The target is a bacterial trans-aconitate 2-methyltransferase.

Target sequence: MPIGTFVRSLLGPWERPISDIYRNIFINQADLTHQIHKWVNPEIILELGCGEGALTELLASAYPSSHIIGIDITPRVGRMFQGNLDHVRFEQKSIQEFVAETPQSVDLVVISDVMHHVPWSMHEEFLTYAGKSLKPNGYIVLKDWRKNNSPIHYLCYLLDLYITGDKVKHKTTEQFRDMIYKLFGKQSIILESTVRPWKNNIVFLIKISS

Starting antibody Fv: VH: QVQLQESGPGLVKPSETLSLTCTVSGFSLSRWKLHWVRQAPGKGLEWLGVIYGDGKTHYNTPFTSRLTISVDTSKNQFSLKLSSVTAADTAVYYCARLSTGVFDHWGQGTLVTVSS VL: EIVLTQSPDFQSVTPKEKVTITCRASQSVTDFLHWYQQKPDQSPKLLIKHATTLQSGIPSRFSGSGSGTDFTLTINSLEAEDAATYYCQQSYKYPYTFGQGTKLEIK

The two are predicted to dock like this:
């Protein structure tokens, strides 16, 4: 019996669920991008916490005439980006450093799946600085996993913990909304939506009044 | 290492077609575009246009009727054709790679003189 | 089209002096402005990207500043090898445009 066949027999029941989750992460990012494209037409987009550039590729495809700046503190920033580099750049820096250099410089900030990796004590500062990067009448799109009691939430939490080794903490929808209202006012949330395929993904479109 | 090299005839007669080739190496055509820039003697730099690895182009407005940029990915070659040339088209022609909005690598340039 | 106007067109300078070249854009380009050096019979060479970022391998005597419409290239202690023509270029939107150039000569 080949070694590969033996290894598959040990993984058999889990092979499909793991493959489905990776496919569904792409579907999730594509749906987010599609929704954003319906809402705003920015000239300059900042992706805050862009990681290795997966969502950045989808944003670049949806906004071929826009400039896209991806920032992250990781040294691997943009490393896996496979799209067109003419109007896309990656910088290893914090949002505080970005604002110090180029305040009020972008039309849209996209924050996707970042907040649950940021300590709760820093969430308000993080969003405050995201707001300071925007031109007058700019937008923040905030998308993250919300805490709920669904089985998929706990499965994703366990997979995230197993893969990364990090314990993460999720806010509820109400906790996100209360924080946004505190920082930007009760009229700042233009809309709320969920992102396919999982109902535990919440997105906020936030307008910054200047 | 990234290399770009222009080639083509140095003299072209008025009303004829100027034809140049840029041969590239050291980078992936799927991620990078080639731009053409020219410089008339004693004058500044003028952007002509861009081609993507998939063949899409964008031309500077004055050249849209006369300029054709094409790519042959199997040969790592880009071509520029400018029809109906006049003395005003006498220039050094550069191919250049754009990355994050900057021309980070330039060819050596080739002088094309338009003269009867 | 975004017009870039450089000042001065020409400057004759003494070695070791500080040199300042300006570039003014006809509309905001945010930080999508870049500086090139071109020596006689050579291709342009990138100096500064995104208004302020020094290209790898470029001497630290070169620096850039500005955002929006007003930009400055500074050479803090001019050396003889810096005699060249300097161009700004915007990549904010097509068509990409260059300034008319600033020629520096050594006295």
């Amino acid at each position: 019996m080949p070694i590969g066949t033996f290894v598959r027999s040990l993984l058999g029941p889990w092979e499909r669920p793991i493959s489905d989750i990776y496919r569904n992460i792409f579907i999730n990012q594509a749906d987010l991008t599609h929704q954003i494209h319906k809402w705003v037409n920015p000239e300059i987009i900042l992706e805050l916490g862009c990681g290795e550039g997966a969502l950045t590729e989808l944003l670049a495809s949806a906004y071929p005439s826009s400039h896209i700046i991806g920032i992250d503190i990781t040294p691997r920033v943009g490393r896996m980006f496979q799209g067109n580099l003419d109007h896309v750049r990656f910088e290893q820096k914090s949002i505080q450093e970005f604002v110090a250099e180029t305040p009020q410089s972008v039309d849209l900030v996209v924050i996707s799946d970042v907040m649950h990796h940021v300590p709760w004590s820093m969430h308000e500062e993080f969003l405050t600085y995201a707001g300071k990067s925007l031109k007058p009448n700019g937008y923040i799109v905030l998308k993250d996993w919300r805490k709920n009691n669904s089985p998929i939430h706990y499965l994703c939490y366990l997979l995230d913990l197993y893969i990364t080794g990090d314990k993460v903490k999720h806010k509820t929808t109400e906790q996100f909304r209360d924080m946004i209202y505190k920082l930007f006012g009760k009229q700042s949330i233009i809309l709320e939506s969920t992102v396919r395929p999982w109902k535990n993904n919440i997105v906020f479109l936030i307008k910054i009044s200047s | 290492q990234v290399q770009l090299q222009e080639s083509g005839p140095g003299l072209v007669k008025p009303s004829e077609t100027l034809s140049l080739t840029c041969t590239v190496s050291g980078f992936s055509l799927s991620r990078w575009k080639l731009h053409w820039v020219r410089q008339a003697p004693g004058k500044g730099l003028e952007w002509l246009g861009v081609i993507y690895g998939d063949g899409k182009t964008h031309y500077n407005t004055p050249f849209t009727s006369r300029l054709t940029i094409s790519v042959d990915t199997s040969k790592n070659q880009f071509s520029l054709k400018l029809s109906s040339v006049t003395a005003a088209d006498t220039a050094v022609y550069y191919c250049a790679r754009l990355s994050t909005g900057v021309f980070d690598h330039w060819g050596q340039g080739t002088l094309v003189t338009v003269s009867s | 089209e975004i017009v870039l106007t450089q000042s001065p067109d020409f400057q004759s300078v003494t070695p070791k002096e500080k040199v300042t070249i300006t570039c003014r854009a006809s509309q905001s380009v945010t930080d999508f402005l870049h500086w090139y050096q071109q020596k006689p019979d050579q291709s342009p060479k990138l100096l500064i990207k995104h208004a302020t970022t020094l290209q790898s391998g470029i001497p630290s005597r070169f620096s850039g500043s500005g955002s929006g419409t007003d930009f400055t290239l500074t050479i803090n202690s001019l050396e003889a090898e810096d005699a060249a023509t300097y161009y700004c270029q915007q990549s904010y939107k097509y068509p990409y445009t260059f300034g008319q150039g600033t020629k520096l000569e050594i006295k």

Every structure and binding outcome here was predicted computationally, and none was measured in the lab.

The first variant paired R31Y in the heavy chain (HC) with F32E in the light chain (LC), each chain numbered sequentially, and was a poorer predicted binder than the start. HC Arg31 had hydrogen-bonded to the backbone of target Phe81, and LC Phe32 had rested against target His67. The variant could not be placed reliably on the target, and neither substitution could be blamed alone. The start remained the template, the best design so far.

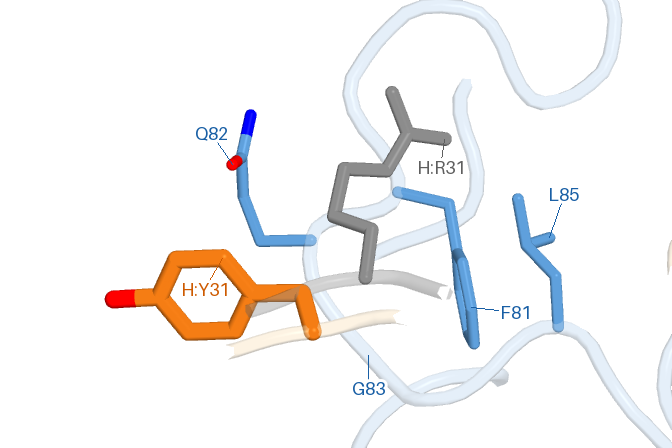
HC R31Y, overlaid on the template's pose near target Phe81, Gln82, Gly83 and Leu85, with the old side chain gray, the new one orange and target residues blue. Each close-up shows one of several predicted models, with close polar atoms joined by dashes; the discussion ignores those that don't recur across predictions.

Combining HC V50I with LC D31T was computed to be unfavorable. HC Val50 had only grazed target Asp86, whereas LC Asp31 had formed a salt bridge with target Arg89. Removing that negative charge was a plausible cost, but the substitutions came together and the variant's binding geometry was uncertain.

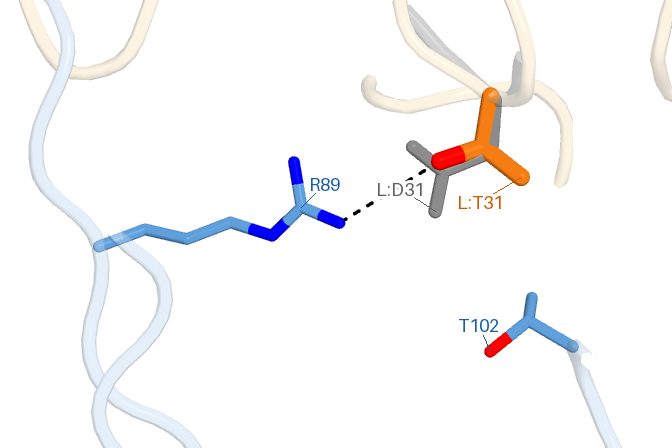
LC D31T beside target Arg89 and Thr102.

HC L98R, in CDR-H3, gave a poorer predicted binder. The leucine had packed against target Asp86. Arginine might seem a natural partner for an aspartate, yet no dependable pose emerged, perhaps because the longer, charged side chain did not fit the space.

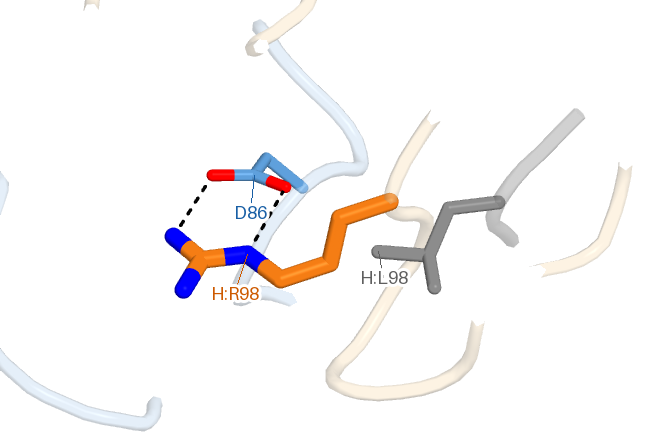
HC L98R next to target Asp86.

Further along that loop, HC T100Q produced a far better predicted binder and became the template. Like threonine, glutamine made a main-chain hydrogen bond with target Leu85 and lay against target Arg89. It also packed against Leu85 and hydrogen-bonded to the backbone of target Phe90. Its extra length probably let the amide reach a strand that threonine could not.

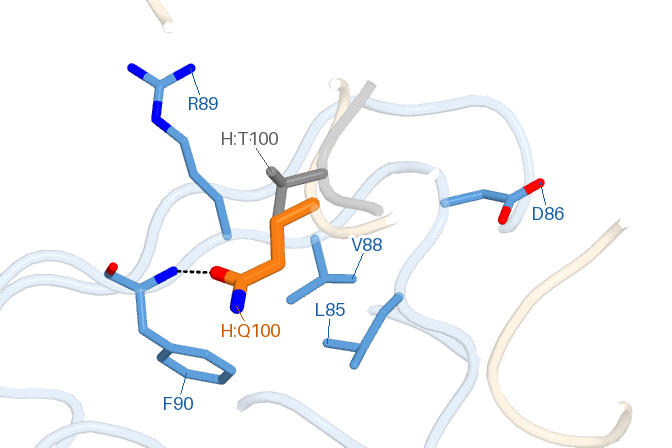
HC T100Q with target Leu85, Arg89 and Phe90.

HC W32Y was computed to be roughly neutral and was not kept. Either aromatic ring leaned on target Leu85. Elsewhere, the HC Lys33 backbone gained a hydrogen bond to target Asp86, and LC Asp31 no longer sat near the like charge of target Glu91, without any clear net benefit.

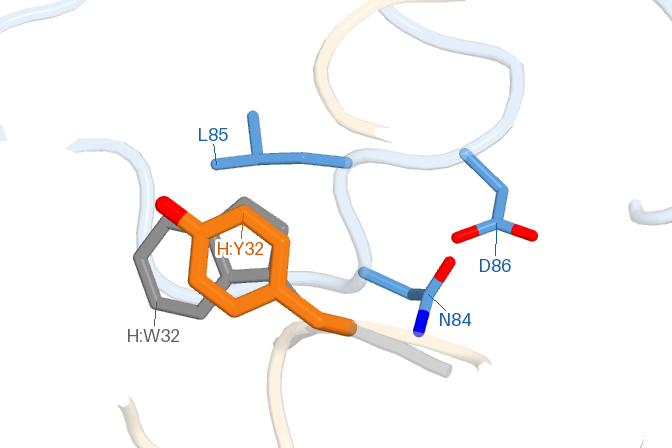
HC W32Y near target Asn84, Leu85 and Asp86.

In CDR-H2, HC Y52R was computed to be favorable and was carried forward. Tyrosine had merely brushed target Asp86 and His87. Arginine formed a salt bridge with Asp86 and a hydrogen bond to the backbone of target Pro64. These apparently outweighed the loss of a main-chain hydrogen bond between HC Gly101 and target Asp86.

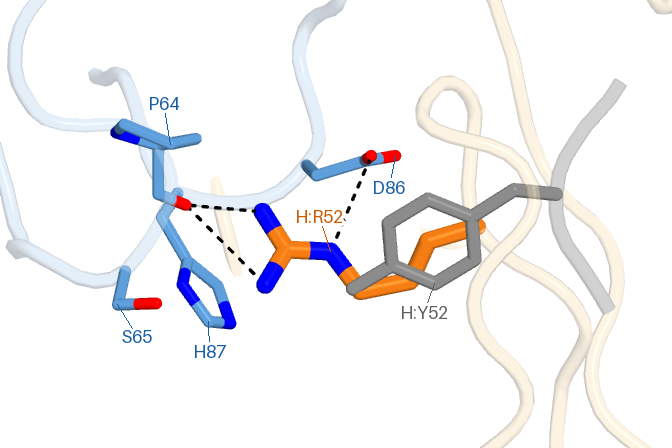
HC Y52R among target Pro64, Ser65, Asp86 and His87.

The LC Y96K variant was a poorer predicted binder than this new template. Both side chains hydrogen-bonded to target His87. HC Gly101 recovered its bond to target Asp86, while LC Thr30 lost its packing against target Ser105. These contacts did not clearly explain the result, though a rigid ring may have supported the site better than a flexible lysine.

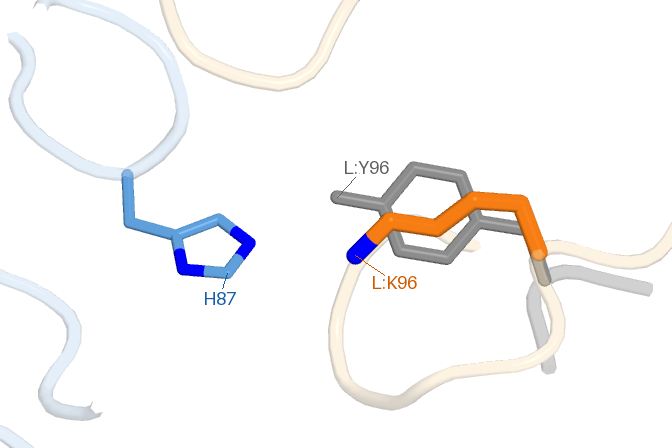
LC Y96K beside target His87.

LC Y94S, also in CDR-L3, was computed to be strongly unfavorable. Tyrosine had both packed against target His87 and hydrogen-bonded to it, whereas serine made no lasting contact, presumably being too short to deliver its hydroxyl. A new salt bridge from HC Lys33 to target Asp86 did not compensate.

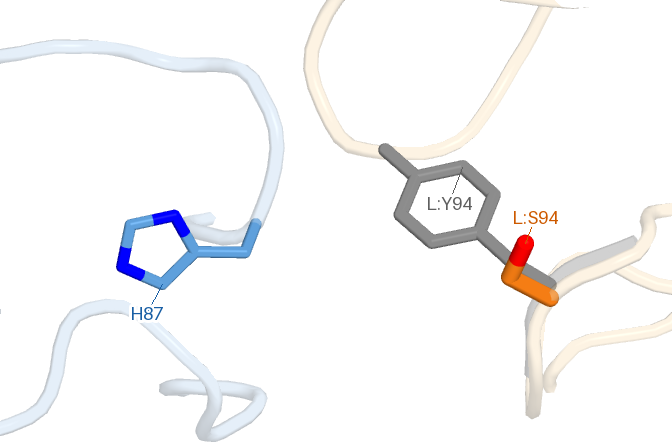
LC Y94S with target His87.

HC W32Y was tried again, now alongside HC Arg52, and left predicted binding about the same. Tyrosine preserved the contact with target Leu85, and HC Gln100 picked up packing there too. Either ring seemed adequate for this leucine, and the template kept tryptophan.

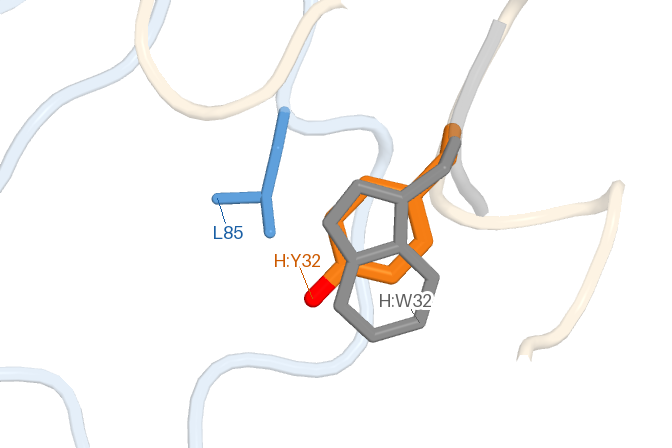
HC W32Y next to target Leu85.

With LC K93V, the design was neither a better nor a poorer predicted binder. Lysine had only skimmed target Glu43, and valine found no consistent partner, so little seemed to be at stake. HC Arg52 gained packing against target Asp86, but the template stayed as it was.

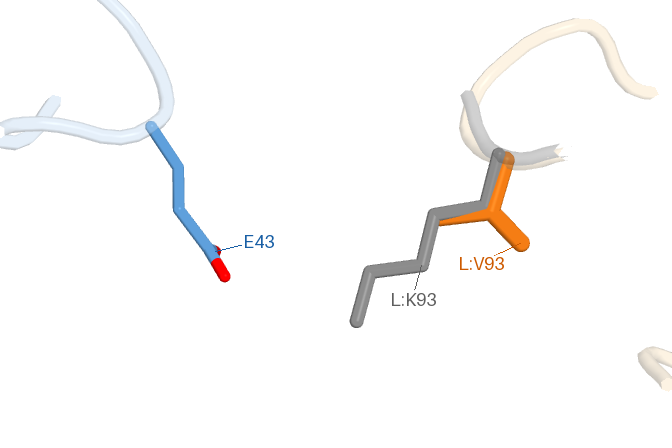
LC K93V near target Glu43.

LC T52A was computed to make little difference and was not adopted. Threonine had made only glancing contact with target Glu101, and alanine had no steady contact, suggesting a peripheral position.

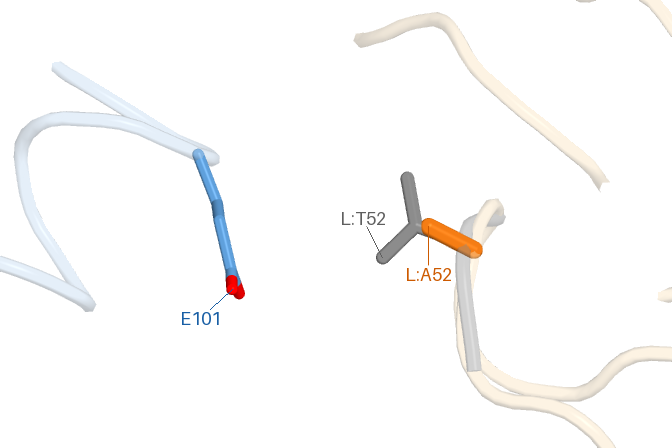
LC T52A beside target Glu101.

LC Y92L yielded a better predicted binder and joined the template. Leucine gave up tyrosine's hydrogen bond to target Glu43 and its packing against target His67, but still touched target Ile44 and kept a backbone hydrogen bond to His67. HC Gly101 also regained its main-chain bond with target Asp86. The smaller hydrophobic side chain may have let the loops settle more comfortably, since the local contacts alone did not account for the gain.

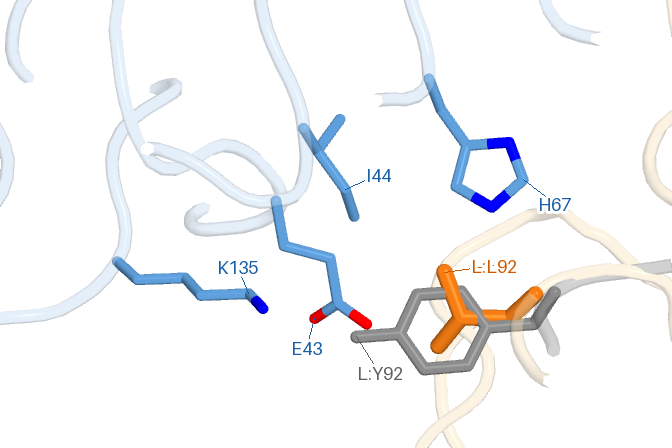
LC Y92L with target Glu43, Ile44, His67 and Lys135.

The HC L98V variant was a far poorer predicted binder. Valine scarcely reached target Asp86, where leucine had packed. HC Gln100 lost its hydrogen bond to the backbone of target Phe90, and HC Arg31 lost one to that of target Gly83, although it gained packing against target Leu85. Shortening this side chain appeared to unsettle the surrounding interface.

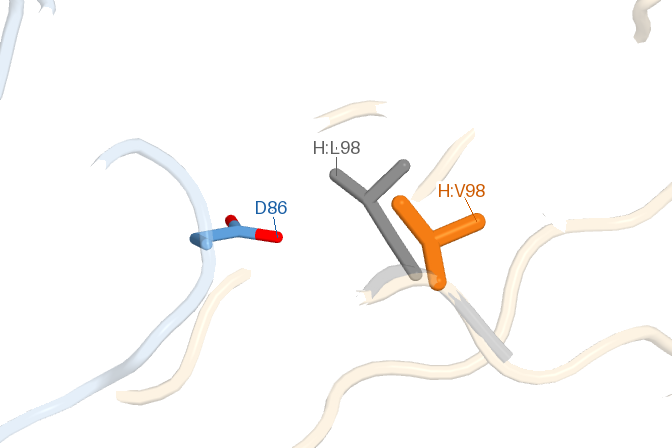
HC L98V near target Asp86.

In CDR-H1, HC R31V was computed to be unfavorable. Arginine had hydrogen-bonded to the backbone of target Phe81 and Gly83, lain against target Gln82 and paired its main chain with that of target Leu85. Valine made only marginal contact with this loop, and the bond from HC Gly101 to target Asp86 disappeared. The loop's backbone likely suited a long hydrogen-bond donor better than a short, nonpolar side chain.

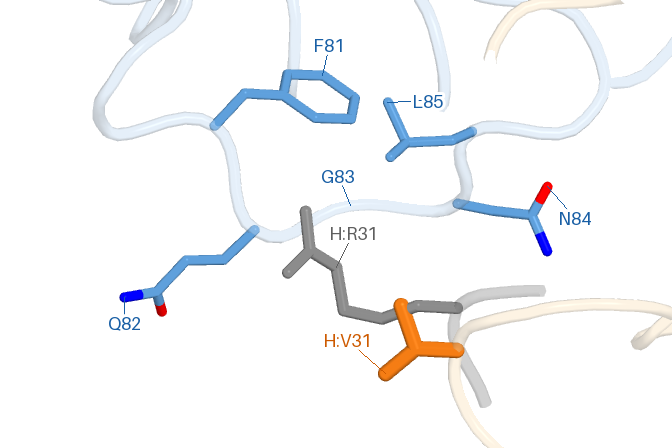
HC R31V along the target loop from Phe81 to Leu85.

Together, HC K33G and HC G101Q made a better predicted binder, and both entered the template. HC Gly33 hardly touched target Asp86, against which lysine had packed. HC Gln101 kept glycine's main-chain bond with Asp86, and added hydrogen bonds to target Arg89 and the backbone of target Ile68 and His87, along with packing against His87 and Arg89.

Elsewhere, HC Arg52 regained its salt bridge with target Asp86, HC Arg31 bonded to the backbone of target Gln82, and LC Tyr96 bonded to target His87. Glutamine may have filled an empty polar space while removing lysine made room, but neither substitution was tested alone.

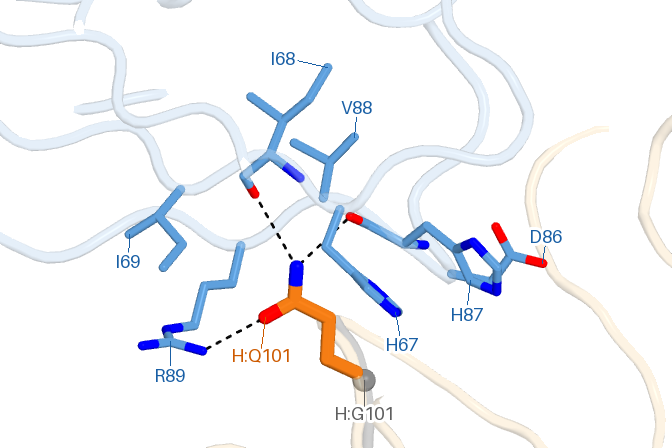
HC G101Q among target Ile68, Asp86, His87 and Arg89.

Pairing HC L98I with LC D31R was computed to be unfavorable. Isoleucine still packed against target Asp86. LC Arg31 formed salt bridges with target Glu91 and Glu101, but gave up aspartate's bridge to target Arg89 and brought its positive charge near that residue and target Lys93. Contacts also shifted elsewhere: the backbones of HC Gly33 and HC Gly53 bonded to target Asp86 as HC Gln101 let go of it, and HC Arg52 and LC Tyr96 lost contacts with target His87. Charge repulsion was a plausible cause, though isoleucine's different branching could also have contributed.

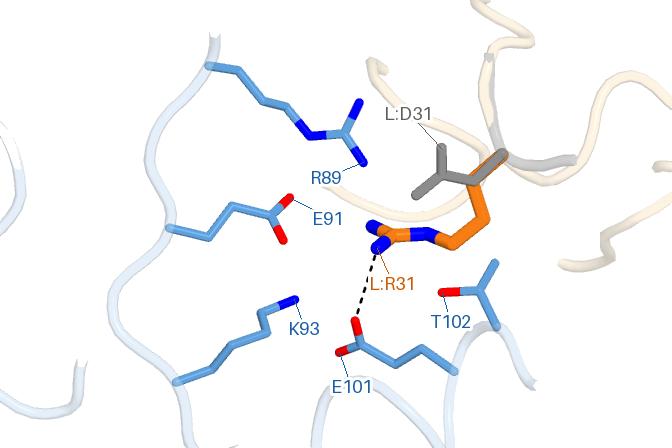
LC D31R with target Arg89, Glu91, Lys93 and Glu101.

The best design overall carried HC K33G, Y52R, T100Q and G101Q, plus LC Y92L. It was a far better predicted binder than the start, with a confidently modelled interface.

Final sequence: VH: QVQLQESGPGLVKPSETLSLTCTVSGFSLSRWGLHWVRQAPGKGLEWLGVIRGDGKTHYNTPFTSRLTISVDTSKNQFSLKLSSVTAADTAVYYCARLSQQVFDHWGQGTLVTVSS VL: EIVLTQSPDFQSVTPKEKVTITCRASQSVTDFLHWYQQKPDQSPKLLIKHATTLQSGIPSRFSGSGSGTDFTLTINSLEAEDAATYYCQQSLKYPYTFGQGTKLEIK

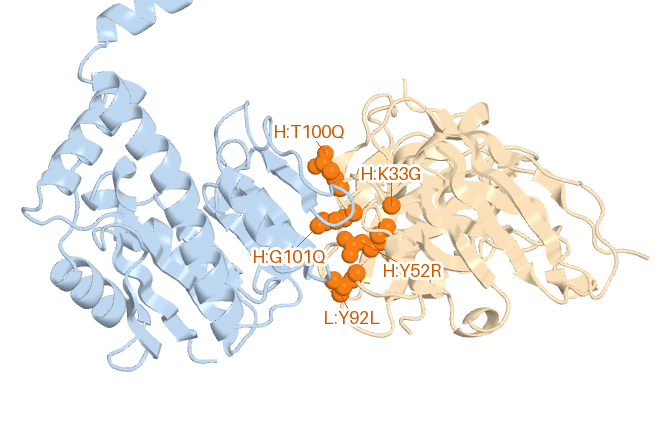
The whole final complex, with the target pale blue, the binder pale orange and side chains that differ from the start as orange spheres.

The predictions favored a binder that gripped the target's loop and strand from Phe81 to Phe90 with long polar side chains able to hydrogen-bond to backbone: HC Arg31, HC Gln100 and, in company with HC Gly33, HC Gln101. They also favored complementary charges, with HC Arg52 facing target Asp86 and, on the less direct evidence of paired substitutions, LC Asp31 facing target Arg89. Packing was best served by HC Leu98 against target Asp86, LC Leu92 against target Ile44, and tryptophan or tyrosine at HC 32 against target Leu85, while LC Tyr94 and LC Tyr96 engaged target His87.

The predictions argued against shortening HC Arg31, replacing those LC tyrosines with a small or charged residue, or exchanging HC Leu98, even for something as similar as valine. Substitutions at the lightly engaged LC 52 and LC 93 made little computed difference.